Client: I have two sequences to work from. The first is the target, a DUF2384 domain-containing protein from Gammaproteobacteria: MSLPHPGRAEVMTQAVTRASEMMGLAPAELAKTLGLSRASISRMQHGRYLLSEESKSWELGALHVRLFRSLDAITAGDEQSLRAWMRNNNTDLHAVPAEYIQSVSGLAETVSYVDSYRARV
The second is the starting binder, a nanobody: EVQLVESGGGLVQAGGSLRLSCAASGSISGIGAMGWYRQAPGKQRVVVASILSSGDTDYSNSVKGRFTISRDNAKNTVYLQMNSLKPEDTAVYYCWLTSRTADYYWGQGTQVTVSS

Computed backbone of the complex, before any changes:
């Protein structure tokens, strides 16, 4: 591991970890969202696991990070507002976002929804 | 810069079939998930189907069993085979993809119209 040039796996893993923390996801919810075991999530959150670039968890992680970036933009960095958005029933999605993103289709729809809202703002 | 070009839309009678294609081109450092949304007039865009580079798929309940998503990783292309089409499937269909660096792209859409 090179200190001046972190690898792609380290960068993605740190981004996913931070995004999940900012969105207030419980480890079990993140495990379902990324298709990983709860043990792997625990290791990831303590810096002892890297997402594999060739895995489905990387692809799901990319969507997860995109969701966070879009939400962060529309909440202007307000963590409390971002967490509340994730936990409140969304009448347009007909779901609680933190639960809905636990499937690939729900995650993709949620990203698309927030991106379209962001474009209006 | 990534460009997505959808094709294969058109007018079809209820019970018919269409196959949509979407090719990605441009400077792509890696493609992750791909999929399709649709938007009917006056409604929000909703997910139809998604596919990971592994081949794992997910479908909305309204199309499950009728639509099949597939991809050709060598051609950076995603497909949607739509069978047993119903008037409620009438919409503009958009493809989307994510890069492995968390960038998100979508296309211009292709119209699908299903007459009764």
């Amino acid at each position: 591991m090179s200190l001046p040039h972190p690898g792609r796996a380290e960068v993605m893993t740190q981004a996913v970890t931070r995004a999940s923390e900012m969105m207030g996801l419980a480890p079990a919810e993140l495990a379902k969202t990324l298709g990983l075991s709860r043990a792997s999530i625990s290791r990831m959150q303590h810096g002892r696991y890297l997402l594999s670039e060739e895995s489905k968890s990387w692809e799901l992680g990319a969507l997860h990070v995109r969701l966070f970036r879009s939400l962060d933009a529309i909440t202007a960095g307000d963590e409390q507002s971002l967490r509340a958005w994730m936990r409140n029933n969304n009448t347009d999605l007909h779901a609680v976002p933190a639960e809905y993103i636990q499937s690939v289709s729900g995650l993709a729809e949620t990203v698309s929804y927030v991106d379209s809202y962001r474009a209006r703002v | 810069e990534v460009q997505l070009v959808e094709s294969g839309g058109g007018l079809v009678q209820a019970g018919g079939s269409l196959r949509l294609s979407c090719a990605a081109s441009g400077s792509i450092s890696g493609i992750g998930a791909m999929g399709w949304y649709r938007q009917a007039p006056g409604k929000q865009r909703v997910v139809v189907a998604s596919i990971l580079s592994s081949g794992d798929t997910d479908y909305s309940n309204s199309v499950k069993g009728r639509f099949t998503i597939s991809r050709d990783n060598a051609k950076n292309t995603v497909y949607l085979q739509m069978n047993s089409l119903k008037p409620e499937d009438t919409a503009v269909y958009y493809c989307w993809l994510t890069s492995r660096t968390a960038d998100y792209y979508w296309g211009q859409g292709t119209q699908v119209t299903v007459s009764s």
Numbering runs sequentially along each chain. Where does the binder sit?

Consultant: On a mostly helical face of the target. Its middle is greasy, with A62, L63, V65 and V111, and charged residues surround it: R8, K56, E59, R66, R69, E109 and D115. In the starting model, the binder's CDR3 covers the greasy middle, and its R100 forms a salt bridge with target E59. CDR2 works along K56, E59 and S105, while framework residues such as V47 reach S105 and E109. Everything here, poses and binding outcomes alike, is inferred from computed structures; nothing has been measured.

Client: Then the starting design is the template. Binder T98, in CDR3, packs against target L63. Which direction does the predicted affinity for the target move with T98V?

Consultant: Upward, plainly, so V98 joins the template. In the model V98 touches both A62 and L63, and framework V46 now packs against E109. Valine is close to threonine in size but lacks the hydroxyl, which probably suits this nonpolar patch better.

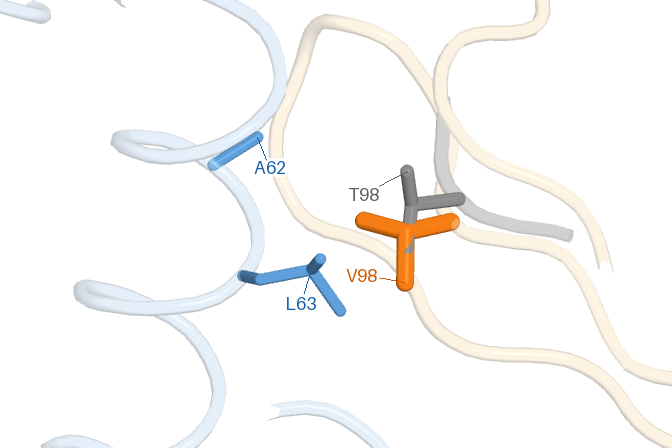
Close-up of T98V, with the old side chain in gray, the new one in orange and target residues A62 and L63 in blue. Only one of the repeated predictions is pictured each time, with dashes for its possible hydrogen bonds; a bond that most other predictions lack is treated as absent in the text.

Client: Next, CDR1. Binder A33 sits near target E59 and L63 with only marginal contact. Any predicted binding penalty from A33P?

Consultant: Yes, a plain one, so A33 stays. P33 actually packs against E59 and L63, but contacts elsewhere suffer: the D58 backbone loses its hydrogen bond to S105, and Y104 no longer packs on V111. Proline is rigid, so it may be shifting the loop at the expense of its neighbors.

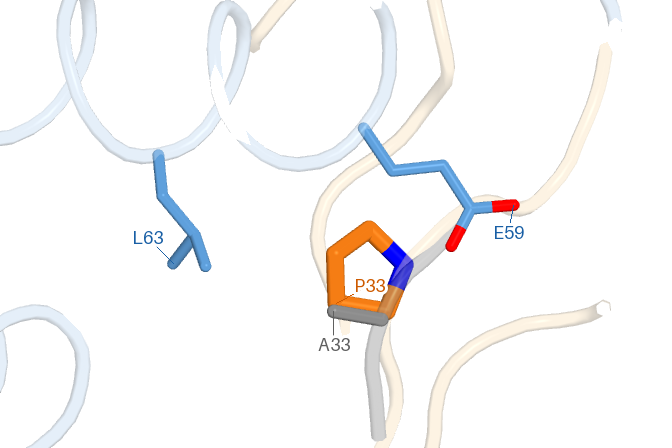
Close-up of A33P, showing target residues E59 and L63.

Client: Binder Y104, in CDR3, packs on target R66, V111 and S112 in the current template. I'm planning to introduce Y104L. What happens to predicted binding?

Consultant: It decreases sharply, and the template keeps Y104. The model no longer settles on a trustworthy pose, so there are no new contacts to interpret. Leucine is greasy but has neither an aromatic ring nor a hydroxyl, and losing those is a likely cause.

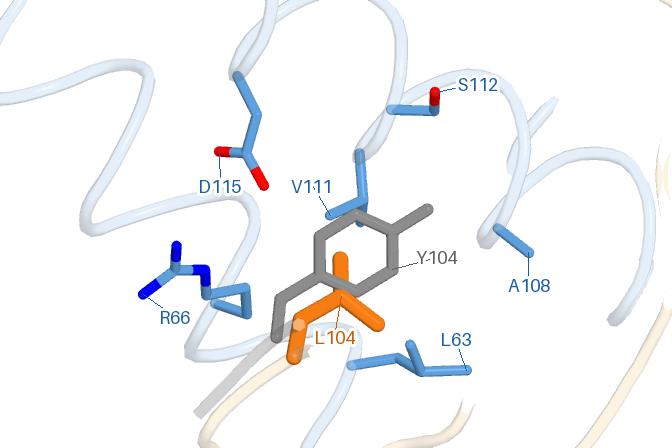
Close-up of Y104L, showing target residues L63, R66, A108, V111, S112 and D115.

Client: Back to CDR1. Binder G32 lies close to target E59 but makes little contact. Which direction does the predicted affinity move with G32N?

Consultant: Downward, by a large margin, so the swap is dropped. Here too the predicted pose is unreliable, and the contacts of N32 can't be read. Glycine has no side chain, so the added bulk of asparagine may be what this spot can't accommodate.

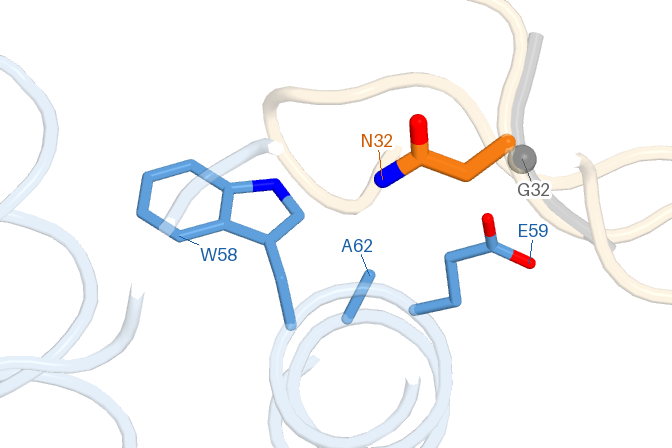
Close-up of G32N, showing target residues W58, E59 and A62.

Client: Binder T57, in CDR2, has no steady contact with the target. Any predicted binding penalty from T57A?

Consultant: None; it's a plain bonus, and A57 enters the template beside V98. The contacts don't explain it. A57 has no steady target contact either, and two contacts disappear elsewhere: V46 with E109, and D58 packing on V104. Any benefit may come from within the binder, but the model doesn't show how.

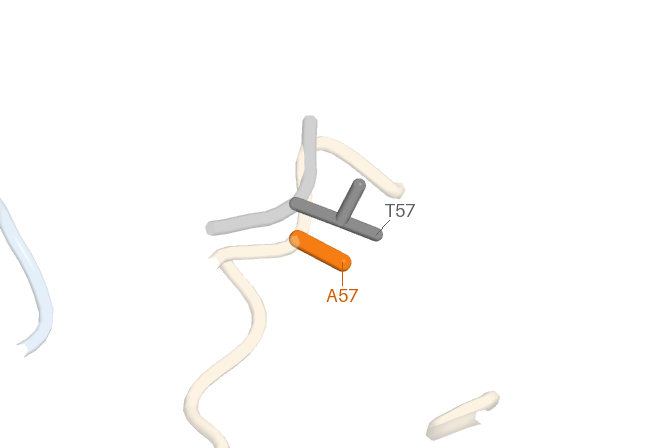
Close-up of T57A, where no target residue is close enough to be drawn.

Client: With A57 in place, binder Y104 packs on target R66, V111 and D115. I'm planning to introduce Y104L again, on this newer template. What happens to predicted binding?

Consultant: Binding decreases sharply, as it does on the earlier template, and Y104 stays. This time the pose is readable: L104 still packs on R66 and D115 but loses V111. Leucine's smaller, non-aromatic side chain probably fills the site less well.

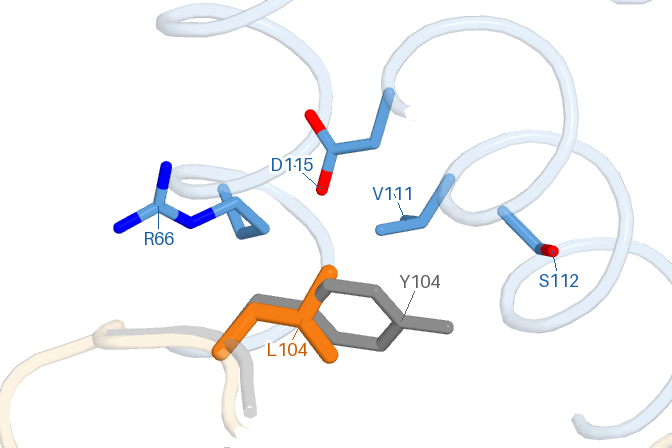
Close-up of Y104L on the newer template, showing target residues R66, V111, S112 and D115.

Client: Binder R100, in CDR3, is busy. Its side chain hydrogen-bonds to the backbone of target E53 and forms a salt bridge with E59, its own backbone hydrogen-bonds to W58, and it packs on W58 and E59. Which direction does the predicted affinity move with R100K?

Consultant: Upward, plainly, so K100 joins V98 and A57 in the template. K100 keeps the salt bridge, both hydrogen bonds and the packing on W58; only the packing on E59 goes. Lysine carries the same positive charge, which fits acidic E59. That accounts for the swap being tolerated, but the contacts don't show why it does better.

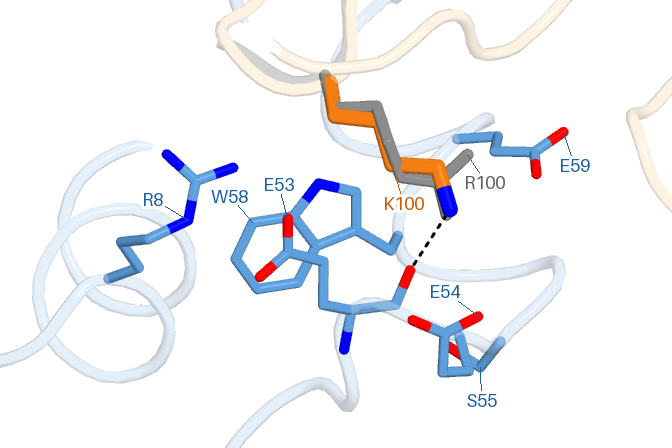
Close-up of R100K, showing target residues R8, E53, E54, S55, W58 and E59.

Client: Next door, binder T101 only grazes target R8, M12 and R69. Any predicted binding penalty from T101E?

Consultant: None, and no bonus either; the template doesn't change. E101 does gain a salt bridge with R8, as opposite charges would suggest. Perhaps that gain is offset by the cost of stripping water from both charged groups.

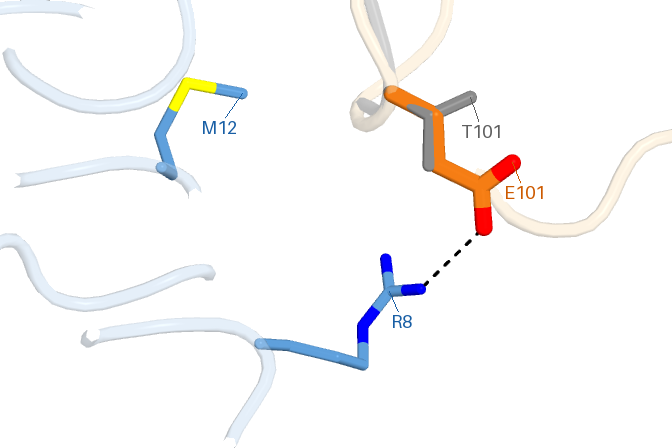
Close-up of T101E, showing target residues R8 and M12.

Client: Binder V98 now packs on target A62 and L63. I'm planning to introduce V98W. What happens to predicted binding?

Consultant: Binding decreases by a large margin, so V98 stays. W98 reaches L63, R66 and V111 but leaves A62. CDR2 picks up contacts with V104 and S105, yet V47 loses A108, A102 loses V65 and Y104 loses R66. The likely problem is size: the big ring seems to take space its neighbors were using.

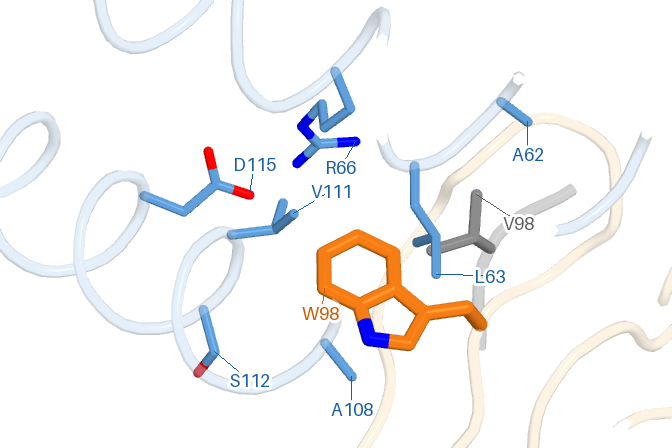
Close-up of V98W, showing target residues A62, L63, R66, A108, V111, S112 and D115.

Client: What about a different aromatic at the same position, again replacing the valine on A62 and L63? Which direction does the predicted affinity move with V98Y?

Consultant: Downward, plainly, though the drop is smaller than with tryptophan. The template keeps V98. Y98 touches the same three residues as W98, and the same contacts of V47, A102 and Y104 are lost. R45 gains a hydrogen bond to S116, which doesn't make up the difference. Bulk again looks like the likely cause.

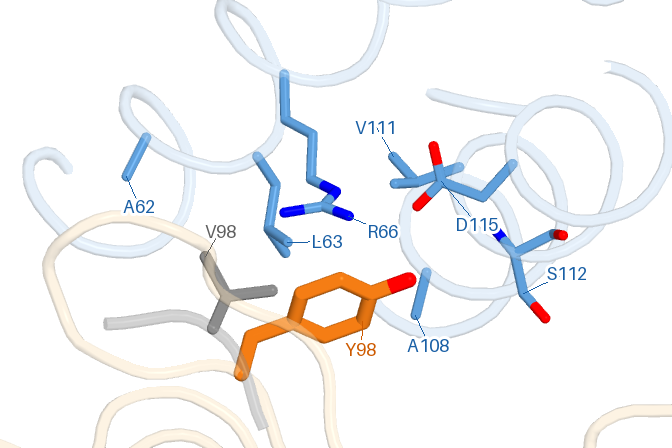
Close-up of V98Y, showing target residues A62, L63, R66, A108, V111, S112 and D115.

Client: Returning to binder Y104, on target R66, V111 and D115: any predicted binding penalty from Y104F, which removes only the hydroxyl?

Consultant: Yes, a plain penalty, though a milder one than leucine brings. Y104 remains. F104 packs on L63, R66 and V111 but no longer on D115, which W106 contacts instead. Since the ring is kept, the lost hydroxyl probably matters, perhaps because a polar group suits the neighborhood of charged D115.

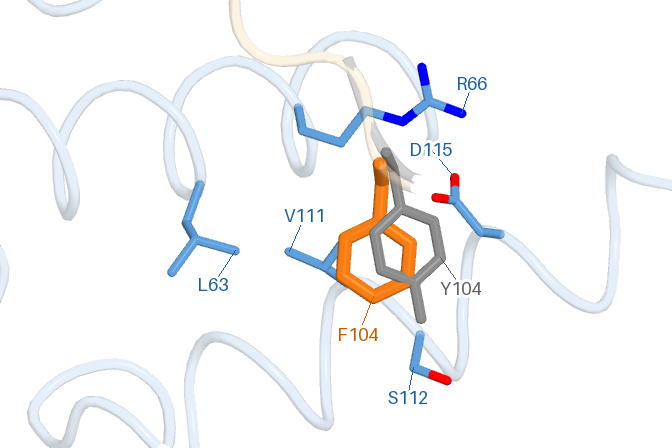
Close-up of Y104F, showing target residues L63, R66, V111, S112 and D115.

Client: Binder S99, also in CDR3, makes only slight contact with target A62. I'm planning to introduce S99N. What happens to predicted binding?

Consultant: Binding stays put, and the template keeps S99. N99 has the same slight contact with A62. One small polar residue replaces another where little touches the target, so a neutral result is unsurprising.

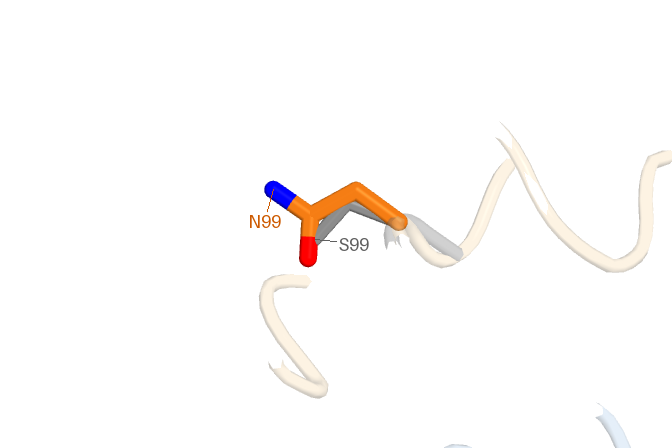
Close-up of S99N, where no target residue is close enough to be drawn.

Client: Binder T101 again, at the edge near target R8, M12 and R69. Which direction does the predicted affinity move with T101N?

Consultant: Nowhere; it stays put, and T101 remains. N101 hydrogen-bonds to R8, and K100 adds a salt bridge with E54. As with glutamate, new polar contacts at this edge bring no predicted gain, perhaps because they merely replace contacts with water.

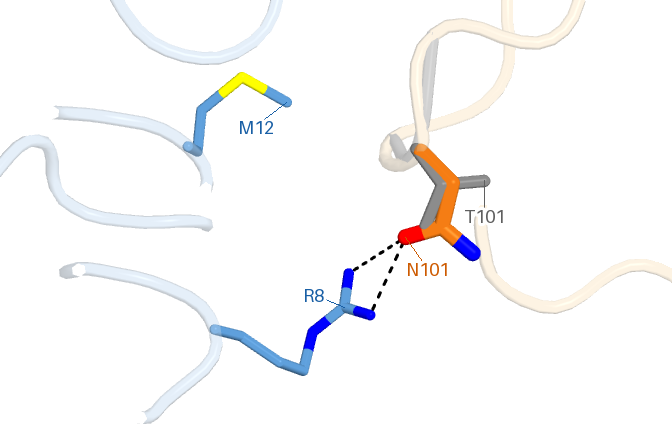
Close-up of T101N, showing target residues R8 and M12.

Client: Binder W96, at the start of CDR3, packs on target A108. Any predicted binding penalty from W96M?

Consultant: Yes, a large one, so the tryptophan stays. M96 has no steady contact with the target, and V47 also lets go of A108. W106 picks up S112, but that doesn't rescue the mutant. Methionine is nonpolar too, so the missing piece is probably tryptophan's broad aromatic surface.

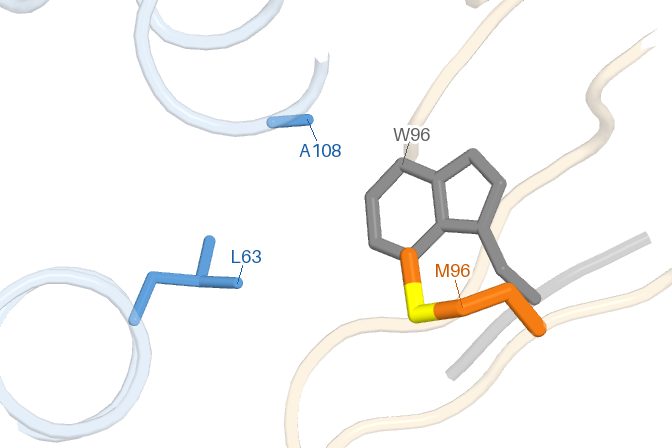
Close-up of W96M, showing target residues L63 and A108.

Client: One more option for binder Y104, which packs on target R66, V111 and D115. I'm planning to introduce Y104H. What happens to predicted binding?

Consultant: It decreases sharply, and Y104 stays in the template. The model gives no pose firm enough to read contacts from. Histidine has an aromatic ring, but a smaller and more polar one than tyrosine's, which may suit the greasy side of this site poorly.

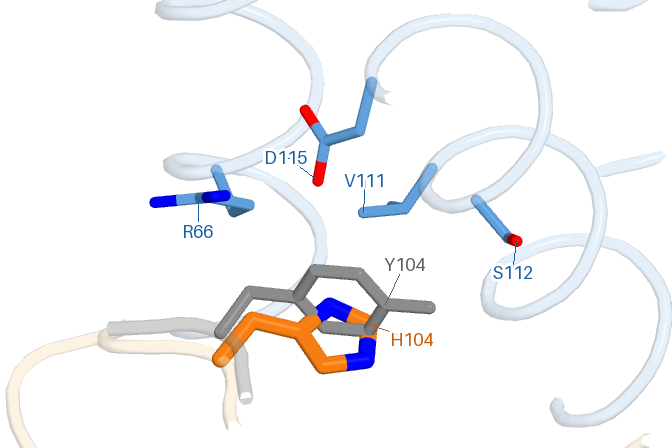
Close-up of Y104H, showing target residues R66, V111, S112 and D115.

Client: And a greasy residue in place of binder T101, beside target R8, M12 and R69? Which direction does the predicted affinity move with T101I?

Consultant: Nowhere, so the template is unchanged. The I101 backbone hydrogen-bonds to R69, but its side chain gains no steady packing. This position seems too peripheral for the side chain to matter much.

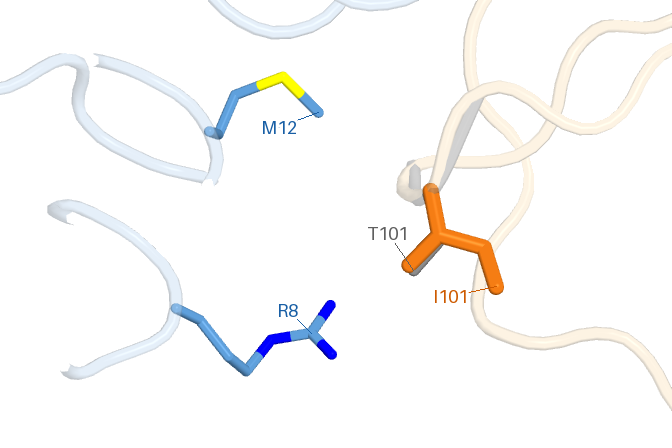
Close-up of T101I, showing target residues R8 and M12.

Client: Binder S53, in CDR2, hydrogen-bonds to target E59 through both its backbone and its side chain. Any predicted binding penalty from S53N?

Consultant: Yes, a plain one, and S53 stays. N53 keeps the backbone hydrogen bond and packs on E59, but the side-chain hydrogen bond is gone. The A33 backbone gains one to E59, while K100 loses its bond to the E53 backbone and Y104 loses D115. Asparagine is larger than serine, so it may be pushing nearby contacts out of place.

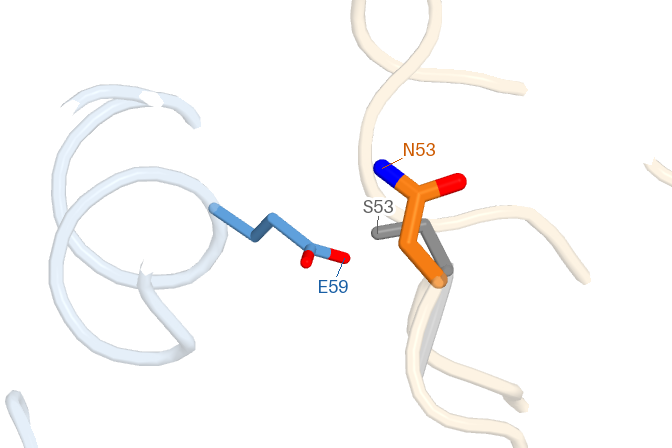
Close-up of S53N, showing target residue E59.

Client: Finally, binder G32, which lies near target E59 with little contact. I'm planning to introduce G32P. What happens to predicted binding?

Consultant: Binding decreases sharply, and the glycine stays. No dependable pose emerges, as with asparagine. Both replacements add bulk where glycine has none, which is the simplest shared explanation.

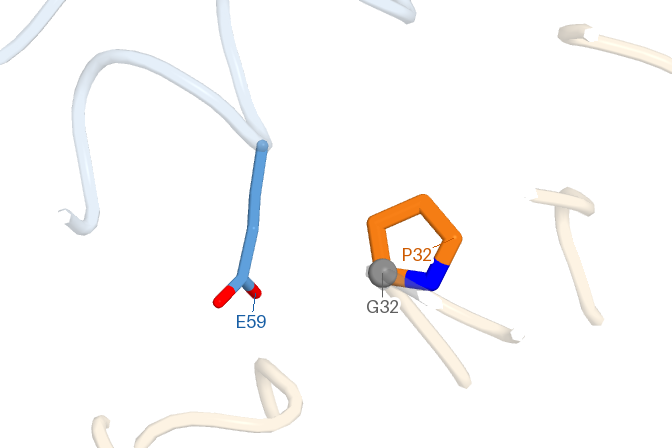
Close-up of G32P, showing target residue E59.

Client: So which design comes out best overall?

Consultant: The template carrying T98V, T57A and R100K. Its predicted binding is far better than the starting design's, and its modelled interface is confident.
Final sequence: EVQLVESGGGLVQAGGSLRLSCAASGSISGIGAMGWYRQAPGKQRVVVASILSSGDADYSNSVKGRFTISRDNAKNTVYLQMNSLKPEDTAVYYCWLVSKTADYYWGQGTQVTVSS

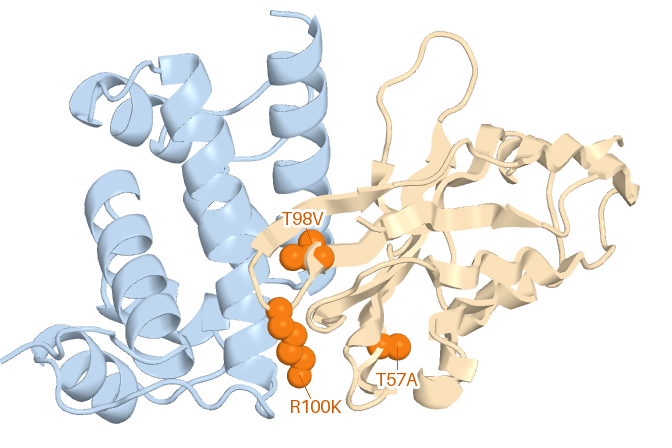
The whole final complex, with the target in pale blue, the binder in pale orange and the side chains that differ from the start as orange spheres.

Client: What does this target want from a binder?

Consultant: At the greasy center, the predictions favor a compact, nonpolar side chain at 98, against A62 and L63; valine does better than threonine, tryptophan or tyrosine. They favor tyrosine at 104, over R66, V111 and D115: phenylalanine costs something, leucine and histidine far more. At 96 they favor tryptophan against A108, with methionine the only alternative tried.

Around that center, charge and small size count. Position 100 wants a positive charge for E59, with lysine predicted better than arginine for reasons the contacts leave open. Serine at 53 suits E59 better than asparagine does. D56, paired with K56, and D58, bonded to S105, look useful in the model, but no swap tests them.

The predictions advise against adding bulk at G32 or proline at 33. Alanine at 57 helps without touching the target, so its benefit stays unexplained. Positions 99 and 101 tolerate the changes tried, and even a new salt bridge to R8 earns nothing there. A new contact is worth little if it's idle at the edge, or if it displaces the packing at the center.